# Fitting a minibinder to a bacterial superinfection exclusion protein

A tryptophan, with its broad double ring, sits in one strand of the target, a bacterial superinfection exclusion protein. An 83-residue minibinder rests against it and pairs its own third strand with another of the target's strands.

Target sequence: MTKKLRIWHVPQVPGERMIVEVPDLASARLVLNTLAQYDLFQLEQNIKPDFANAQGLEVLDPATGEWEDWYDDETGLSFEEYCIEGYLDQPTDSE

Starting binder: RLRRVEMEEENGMFELEIVIKGKRFNYGGKPSNIVDTFVEQMLRELGDEELEERFEEALEEAESDEERMLRVAEVLLEFMESQ

Backbone model:
Amino acid sequence: MTKKLRIWHVPQVPGERMIVEVPDLASARLVLNTLAQYDLFQLEQNIKPDFANAQGLEVLDPATGEWEDWYDDETGLSFEEYCIEGYLDQPTDSE
Amino acid sequence: RLRRVEMEEENGMFELEIVIKGKRFNYGGKPSNIVDTFVEQMLRELGDEELEERFEEALEEAESDEERMLRVAEVLLEFMESQ
């Protein structure tokens, strides 16, 4: 079974978390980046004067039933670090 | 771990991106509108008395809102690198 993933996003800190379940890491990155870009677009278009948001990726721990911050098992990197290092953009052996 | 502090300015508007403990924080706007939120949120995430003291000193020494933002971002970066 595939591990369950969800992103969280707080449009303006401090505030409540918006939760979106996602099927994979690529979808997680797309959703998180889109939400962050939406705030930037609103600033650029003078829809709002400023923003301060927060976001992250969580994974459901099957042993505890609790959602935890996602970290890559092999590298130990957080999701944002994992993306910055380019791992989602690397070719894979499977096609 | 502090991953990235990027600051861009155009027409007095700043953008900041900070990664701490796997959480991504993004700020956009005038320094006068975002600096207090930035400091408050970072103290909430890190809860460190020395960090708070350094922020206060940086804010008092700064001569402009732009410098306030630059100085507190630098304080955060140095703090995270020292951990």

Every structure and binding effect described here is computed, not measured. Each design edits the working design, the best binder so far.

## 1. K23R

Problem: Binder K23, in strand 3, rests against target W8. Is predicted binding lower or higher after K23R?

Solution: Neither; it is essentially the same, and the edit is dropped. Arginine keeps the W8 contact and forms a salt bridge with target D69, to no evident benefit. Either long, positive side chain seems to suit the ring.

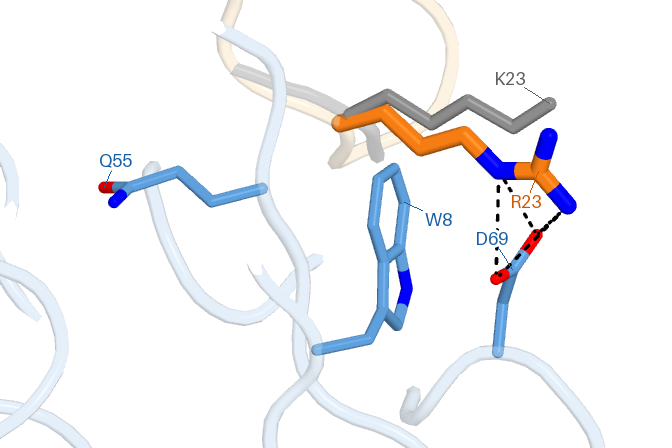
K23R beside target W8, Q55 and D69, with the old side chain gray, the new one orange and target residues blue. Each close-up shows one of several predicted models, with close polar atoms joined by dashes; the text counts only contacts that most of the models share.

## 2. N33Y + Q41L

Problem: In binder helix 1, N33 meets target D50 and Q41 meets target V13. Tell me if N33Y + Q41L compromises predicted binding.

Solution: Yes, severely, and both edits are discarded. The binder can no longer be placed reliably, so its new contacts are unknown. Tyrosine may be too bulky beside D50, but either edit could be responsible.

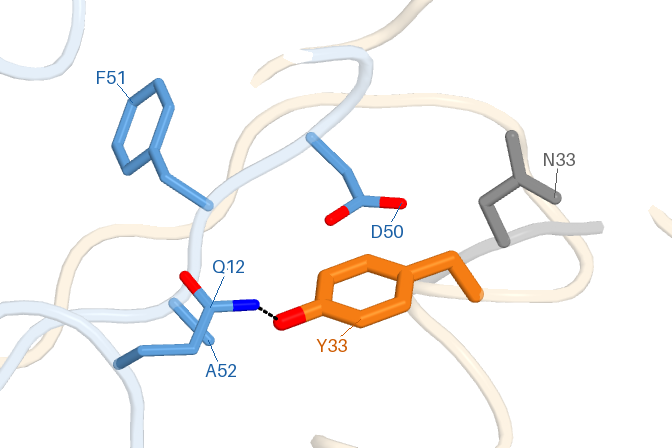
N33Y near target Q12, D50, F51 and A52.

## 3. R24M + F25L

Problem: In binder strand 3, R24 hydrogen-bonds to the target's N33, pairs backbones with its Q55 and forms a salt bridge with its E80. Binder F25 covers target A54. Does R24M + F25L compromise modelled binding relative to the working design?

Solution: Yes, it does, so neither edit stays. Methionine keeps the backbone pairing and touches Q55 and E80, but loses both polar side-chain links. Leucine still reaches A54. The missing charge, the missing ring or both may explain the decline.

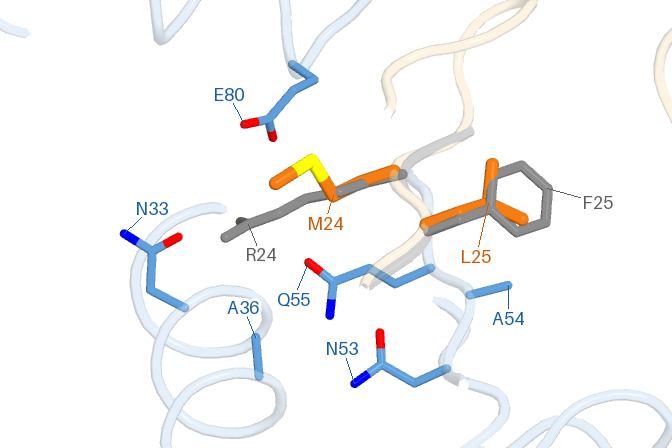
R24M + F25L with target N33, A36, N53, A54, Q55 and E80.

## 4. V19I + L70R

Problem: Binder V19, in strand 2, leans on target E80, while binder L70, in helix 3, has no lasting hold on the target. Is predicted binding lower or higher after V19I + L70R?

Solution: Higher, and this becomes the working design. Isoleucine reaches target I84 as well as E80, while R70 stays out of contact. The backbone of binder L2 gains a hydrogen bond to target E81, and binder E17 no longer sits near the like-charged E80. Added nonpolar contact plausibly helps, though the edits are not tested separately.

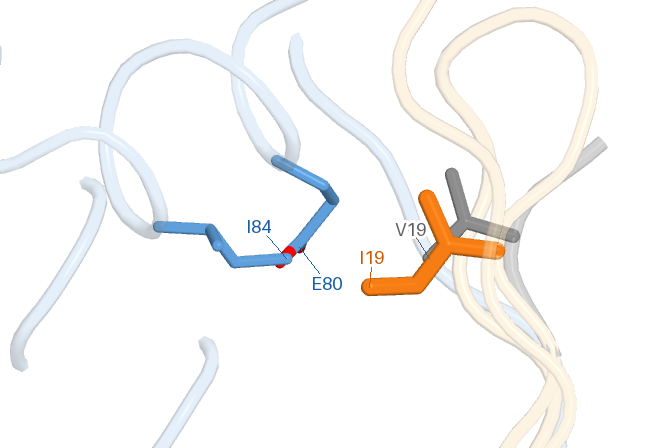
V19I beside target E80 and I84.

## 5. Q41S

Problem: Binder Q41 lies against V13, in a target loop. Tell me if Q41S compromises predicted binding.

Solution: It doesn't; it strengthens it, and S41 is carried forward. Serine only grazes V13, and binder N26 loses a backbone hydrogen bond to target N53. These losses don't explain the gain; perhaps a short side chain lets the helix settle more comfortably.

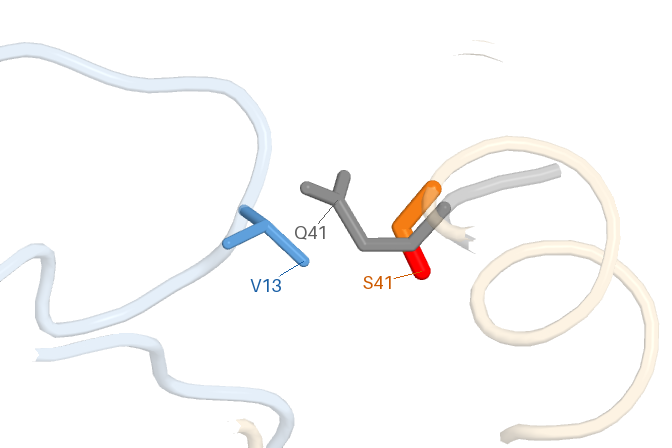
Q41S beside target V13.

## 6. Y27M + N33E

Problem: Binder Y27, in strand 3, covers target A52, and binder N33 now hydrogen-bonds to target D50. Does Y27M + N33E compromise modelled binding relative to the working design?

Solution: Yes, heavily, and the pair is rejected. Methionine still meets A52, but glutamate loses D50, and binder E15 slips off target L40. New contacts with target F51, N53 and D69 don't compensate. Repulsion between E33 and D50 is a likely contributor, and losing the aromatic ring may be another.

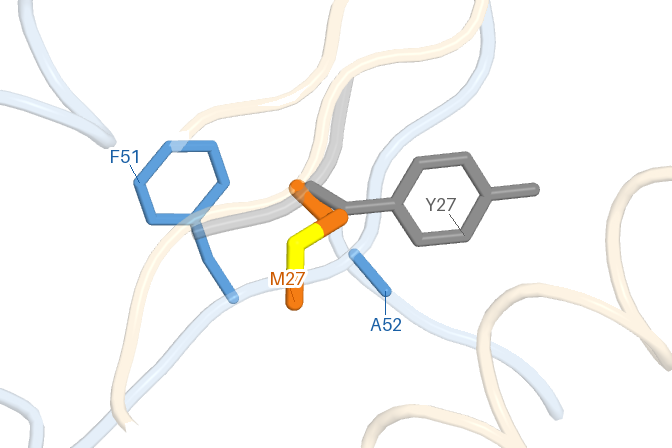
Y27M beside target F51 and A52.

## 7. R1K + E17L

Problem: R1, at the binder's tip, brushes target E81, and binder E17, in strand 2, makes no consistent contact. Is predicted binding lower or higher after R1K + E17L?

Solution: Neither; it hardly moves, so the working design stands. Lysine lies against target Y71, while leucine finds no partner. Both positions appear peripheral.

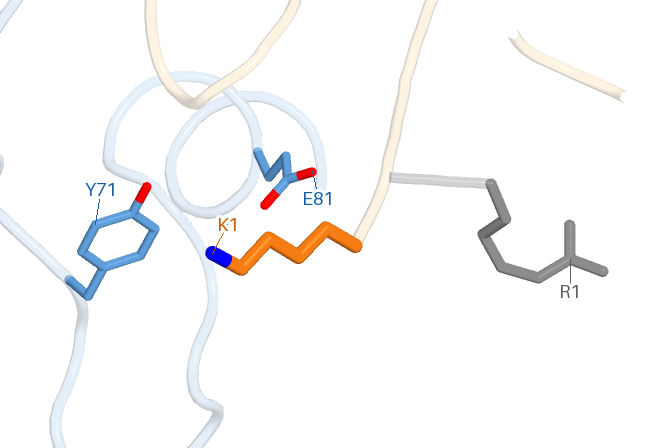
R1K with target Y71 and E81, the old binder overlaid on the new pose.

## 8. R1P + E15L

Problem: Binder R1 still skims target E81. Binder E15, in strand 2, touches target L40 and sits close to target E44. Tell me if R1P + E15L compromises predicted binding.

Solution: It doesn't; it improves it, and both edits are kept. Proline contacts E81 just as lightly. Leucine retains L40 without putting a negative charge near E44. That better chemical match is the likelier cause, although proline may contribute.

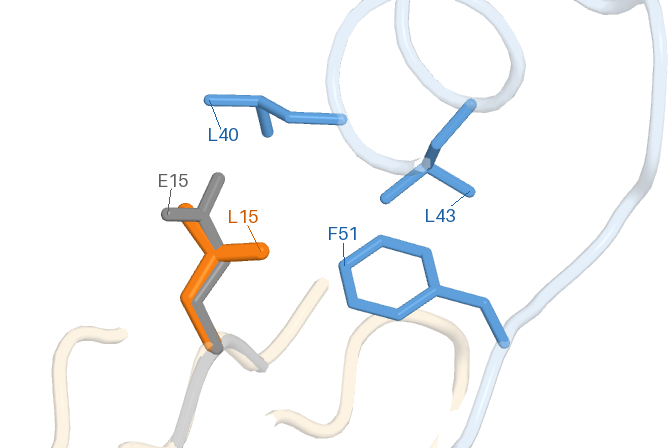
E15L near target L40, L43 and F51.

## 9. T37S

Problem: Binder T37, in helix 1, lightly touches target Q12, V13 and A52. Does T37S compromise modelled binding relative to the working design?

Solution: Yes, and by a wide margin, so threonine stays. Serine makes the same faint contacts, which leaves the drop unexplained. Threonine's extra methyl group may fill a small gap or steady the binder's own packing.

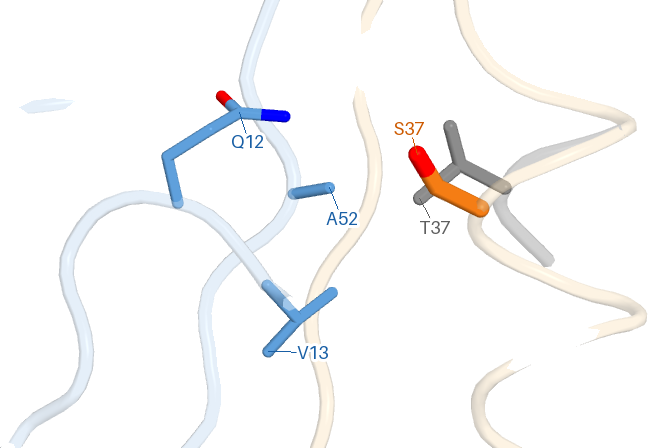
T37S near target Q12, V13 and A52.

## 10. L2T + Y27Q

Problem: Binder L2, in the opening loop, rests against target E81 and bonds to it through its backbone. Binder Y27 covers target A52. Is predicted binding lower or higher after L2T + Y27Q?

Solution: Lower, and both edits are dropped. Threonine adds a hydrogen bond to E81, glutamine still meets A52, and binder N26 regains its backbone bond to target N53. The extra bonds may not repay the nonpolar surface lost at one or both positions.

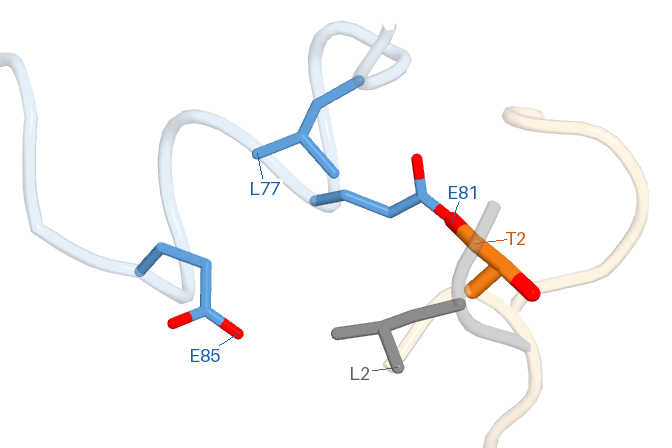
L2T near target L77, E81 and E85.

## 11. I20V + R24K

Problem: Binder I20, in strand 2, has no regular target partner. Binder R24 hydrogen-bonds to the target's N33, pairs backbones with its Q55, and lies against Q55 and E80. Tell me if I20V + R24K compromises predicted binding.

Solution: It doesn't; it strengthens it, giving a new working design. Valine stays out of contact. Lysine keeps the backbone pairing and the E80 contact but gives up the target's N33. Binder R4 leaves target I84 and gains a salt bridge with target E81, as binder L2 loses its backbone bond there. Unlike methionine, lysine preserves a positive charge near these acids, which may matter, but the gain cannot be assigned to one edit.

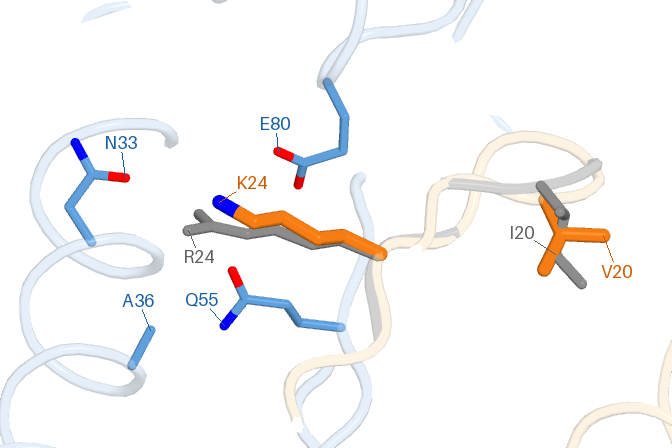
I20V + R24K with target N33, A36, Q55 and E80.

## 12. L2F + Y27G

Problem: Binder L2 now touches target E81 and I84, and binder Y27 still covers target A52. Does L2F + Y27G compromise modelled binding relative to the working design?

Solution: Yes, drastically, and neither edit survives. Phenylalanine keeps only I84, and glycine scarcely reaches target F51 and A52. Binder F38 meets A52 and bonds to target N53 and D69 appear, but binder M13 and L15 lose target L43 and L40. Removing the tyrosine may leave a hollow and loosen the strand, though L2F could share the blame.

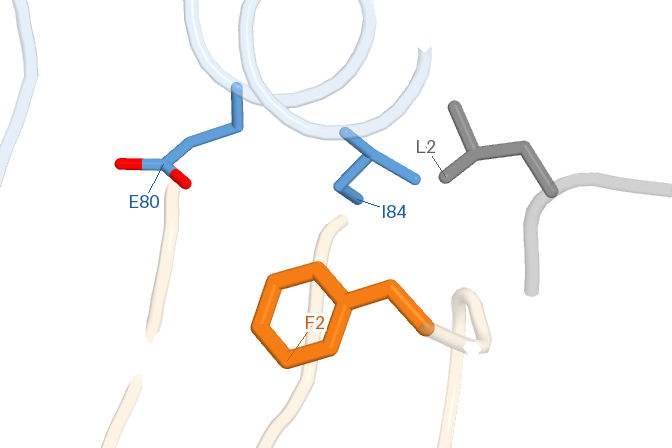
L2F with target E80 and I84, the old binder overlaid on the new pose.

## 13. R4S + G22N

Problem: Binder R4 forms a salt bridge with target E81. G22, in a binder loop, grazes target Y71 and S78. Is predicted binding lower or higher after R4S + G22N?

Solution: Neither; it is about level, and the edits are set aside. Serine loses E81, while asparagine hydrogen-bonds to target D69 and touches Y71. Binder L2 trades target I84 for a backbone bond to E81. The gains and losses may cancel.

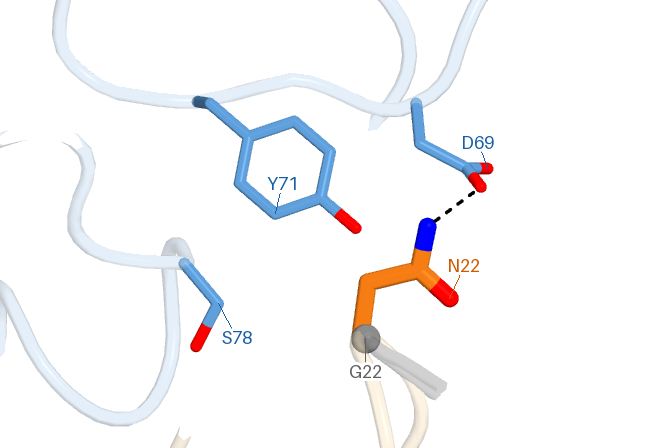
G22N near target D69, Y71 and S78.

## 14. M13I

Problem: Binder M13, in strand 2, lies against L43 in a target helix. Tell me if M13I compromises predicted binding.

Solution: No, it is intact, but with no clear gain methionine stays. The shorter isoleucine only brushes L43, and binder L2 picks up target E85. Close contact with L43 seems dispensable here.

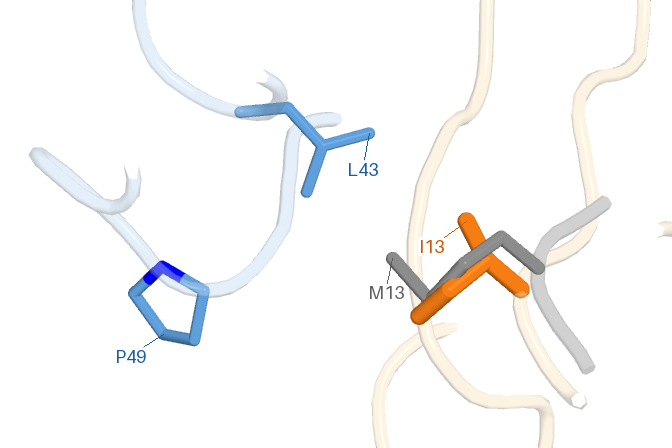
M13I near target L43 and P49.

## 15. K23R + F25L

Problem: Binder K23 rests against target W8, and binder F25 against target A54. Does K23R + F25L compromise modelled binding relative to the working design?

Solution: Yes, it weakens it, and the pair is discarded. Both contacts persist, but binder R4 loses its salt bridge with target E81 and replaces binder L2 against target I84. Since K23R alone was neutral in an earlier binder, F25L is the stronger suspect. A broad ring may cover the small alanine better than leucine can.

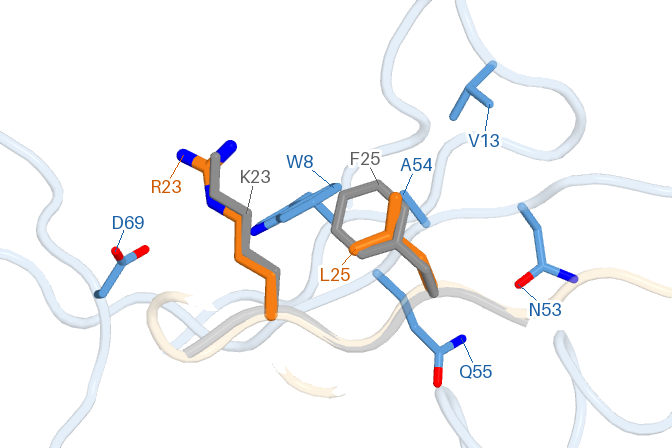
K23R + F25L with target W8, V13, N53, A54, Q55 and D69.

## 16. R4E + N33I

Problem: Binder R4 pairs its charge with target E81, and binder N33 hydrogen-bonds to target D50. Is predicted binding lower or higher after R4E + N33I?

Solution: Lower, so the working design is unchanged. Glutamate puts a like charge near E81, and isoleucine touches D50 but cannot hydrogen-bond through its side chain. Either mismatch could account for the loss.

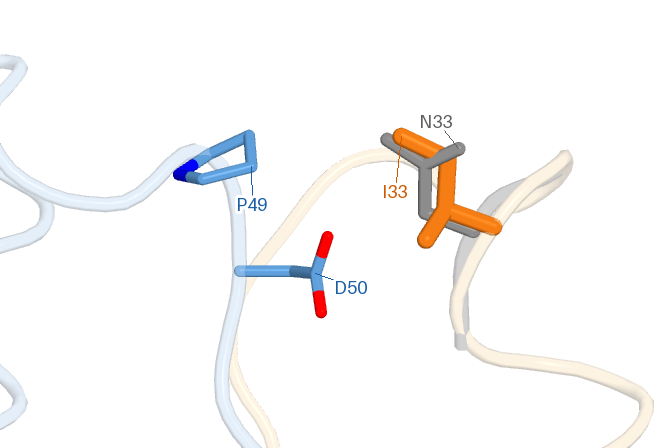
R4E's partner edit, N33I, beside target P49 and D50.

## What the target wants

The best binder is design 11, which carries R1P + E15L + V19I + I20V + R24K + Q41S + L70R. Its interface is modelled with confidence, and its predicted binding is far better than the starting binder's.

Final binder: PLRRVEMEEENGMFLLEIIVKGKKFNYGGKPSNIVDTFVESMLRELGDEELEERFEEALEEAESDEERMRRVAEVLLEFMESQ

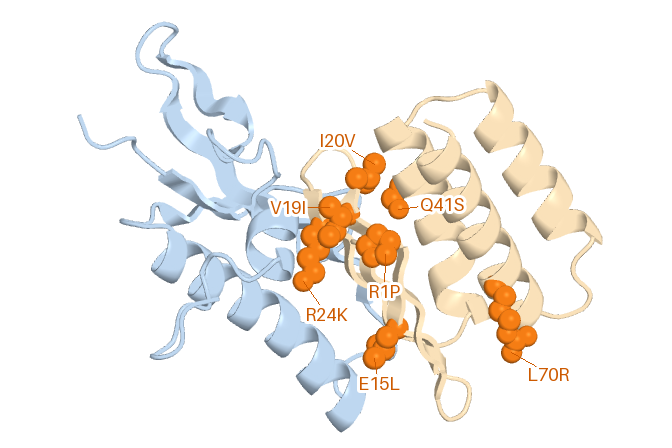
The final complex, with the target pale blue, the binder pale orange and side chains that differ from the start as orange spheres.

The predictions favor an interface built on binder strand 3, with the backbones of K24, N26 and G28 paired to target Q55, N53 and F51. They favor aromatic side chains at binder positions 25 and 27, over target A54 and A52, and lysine or arginine at 23, against target W8. In strand 2, they favor leucine at 15 against target L40 and isoleucine at 19 beside target E80.

Near the target's acids, the preferred binder residues are lysine at 24 by E80, leucine at 2 and arginine at 4 by E81, and asparagine at 33 by D50. Most of these preferences are inferred from paired edits. Single edits support threonine at 37 and a small serine at 41, both in helix 1.

The predictions argue against acidic side chains facing target E44, D50 or E81, against removing the rings from strand 3, and against trimming binder T37 to serine, however slight its contacts look.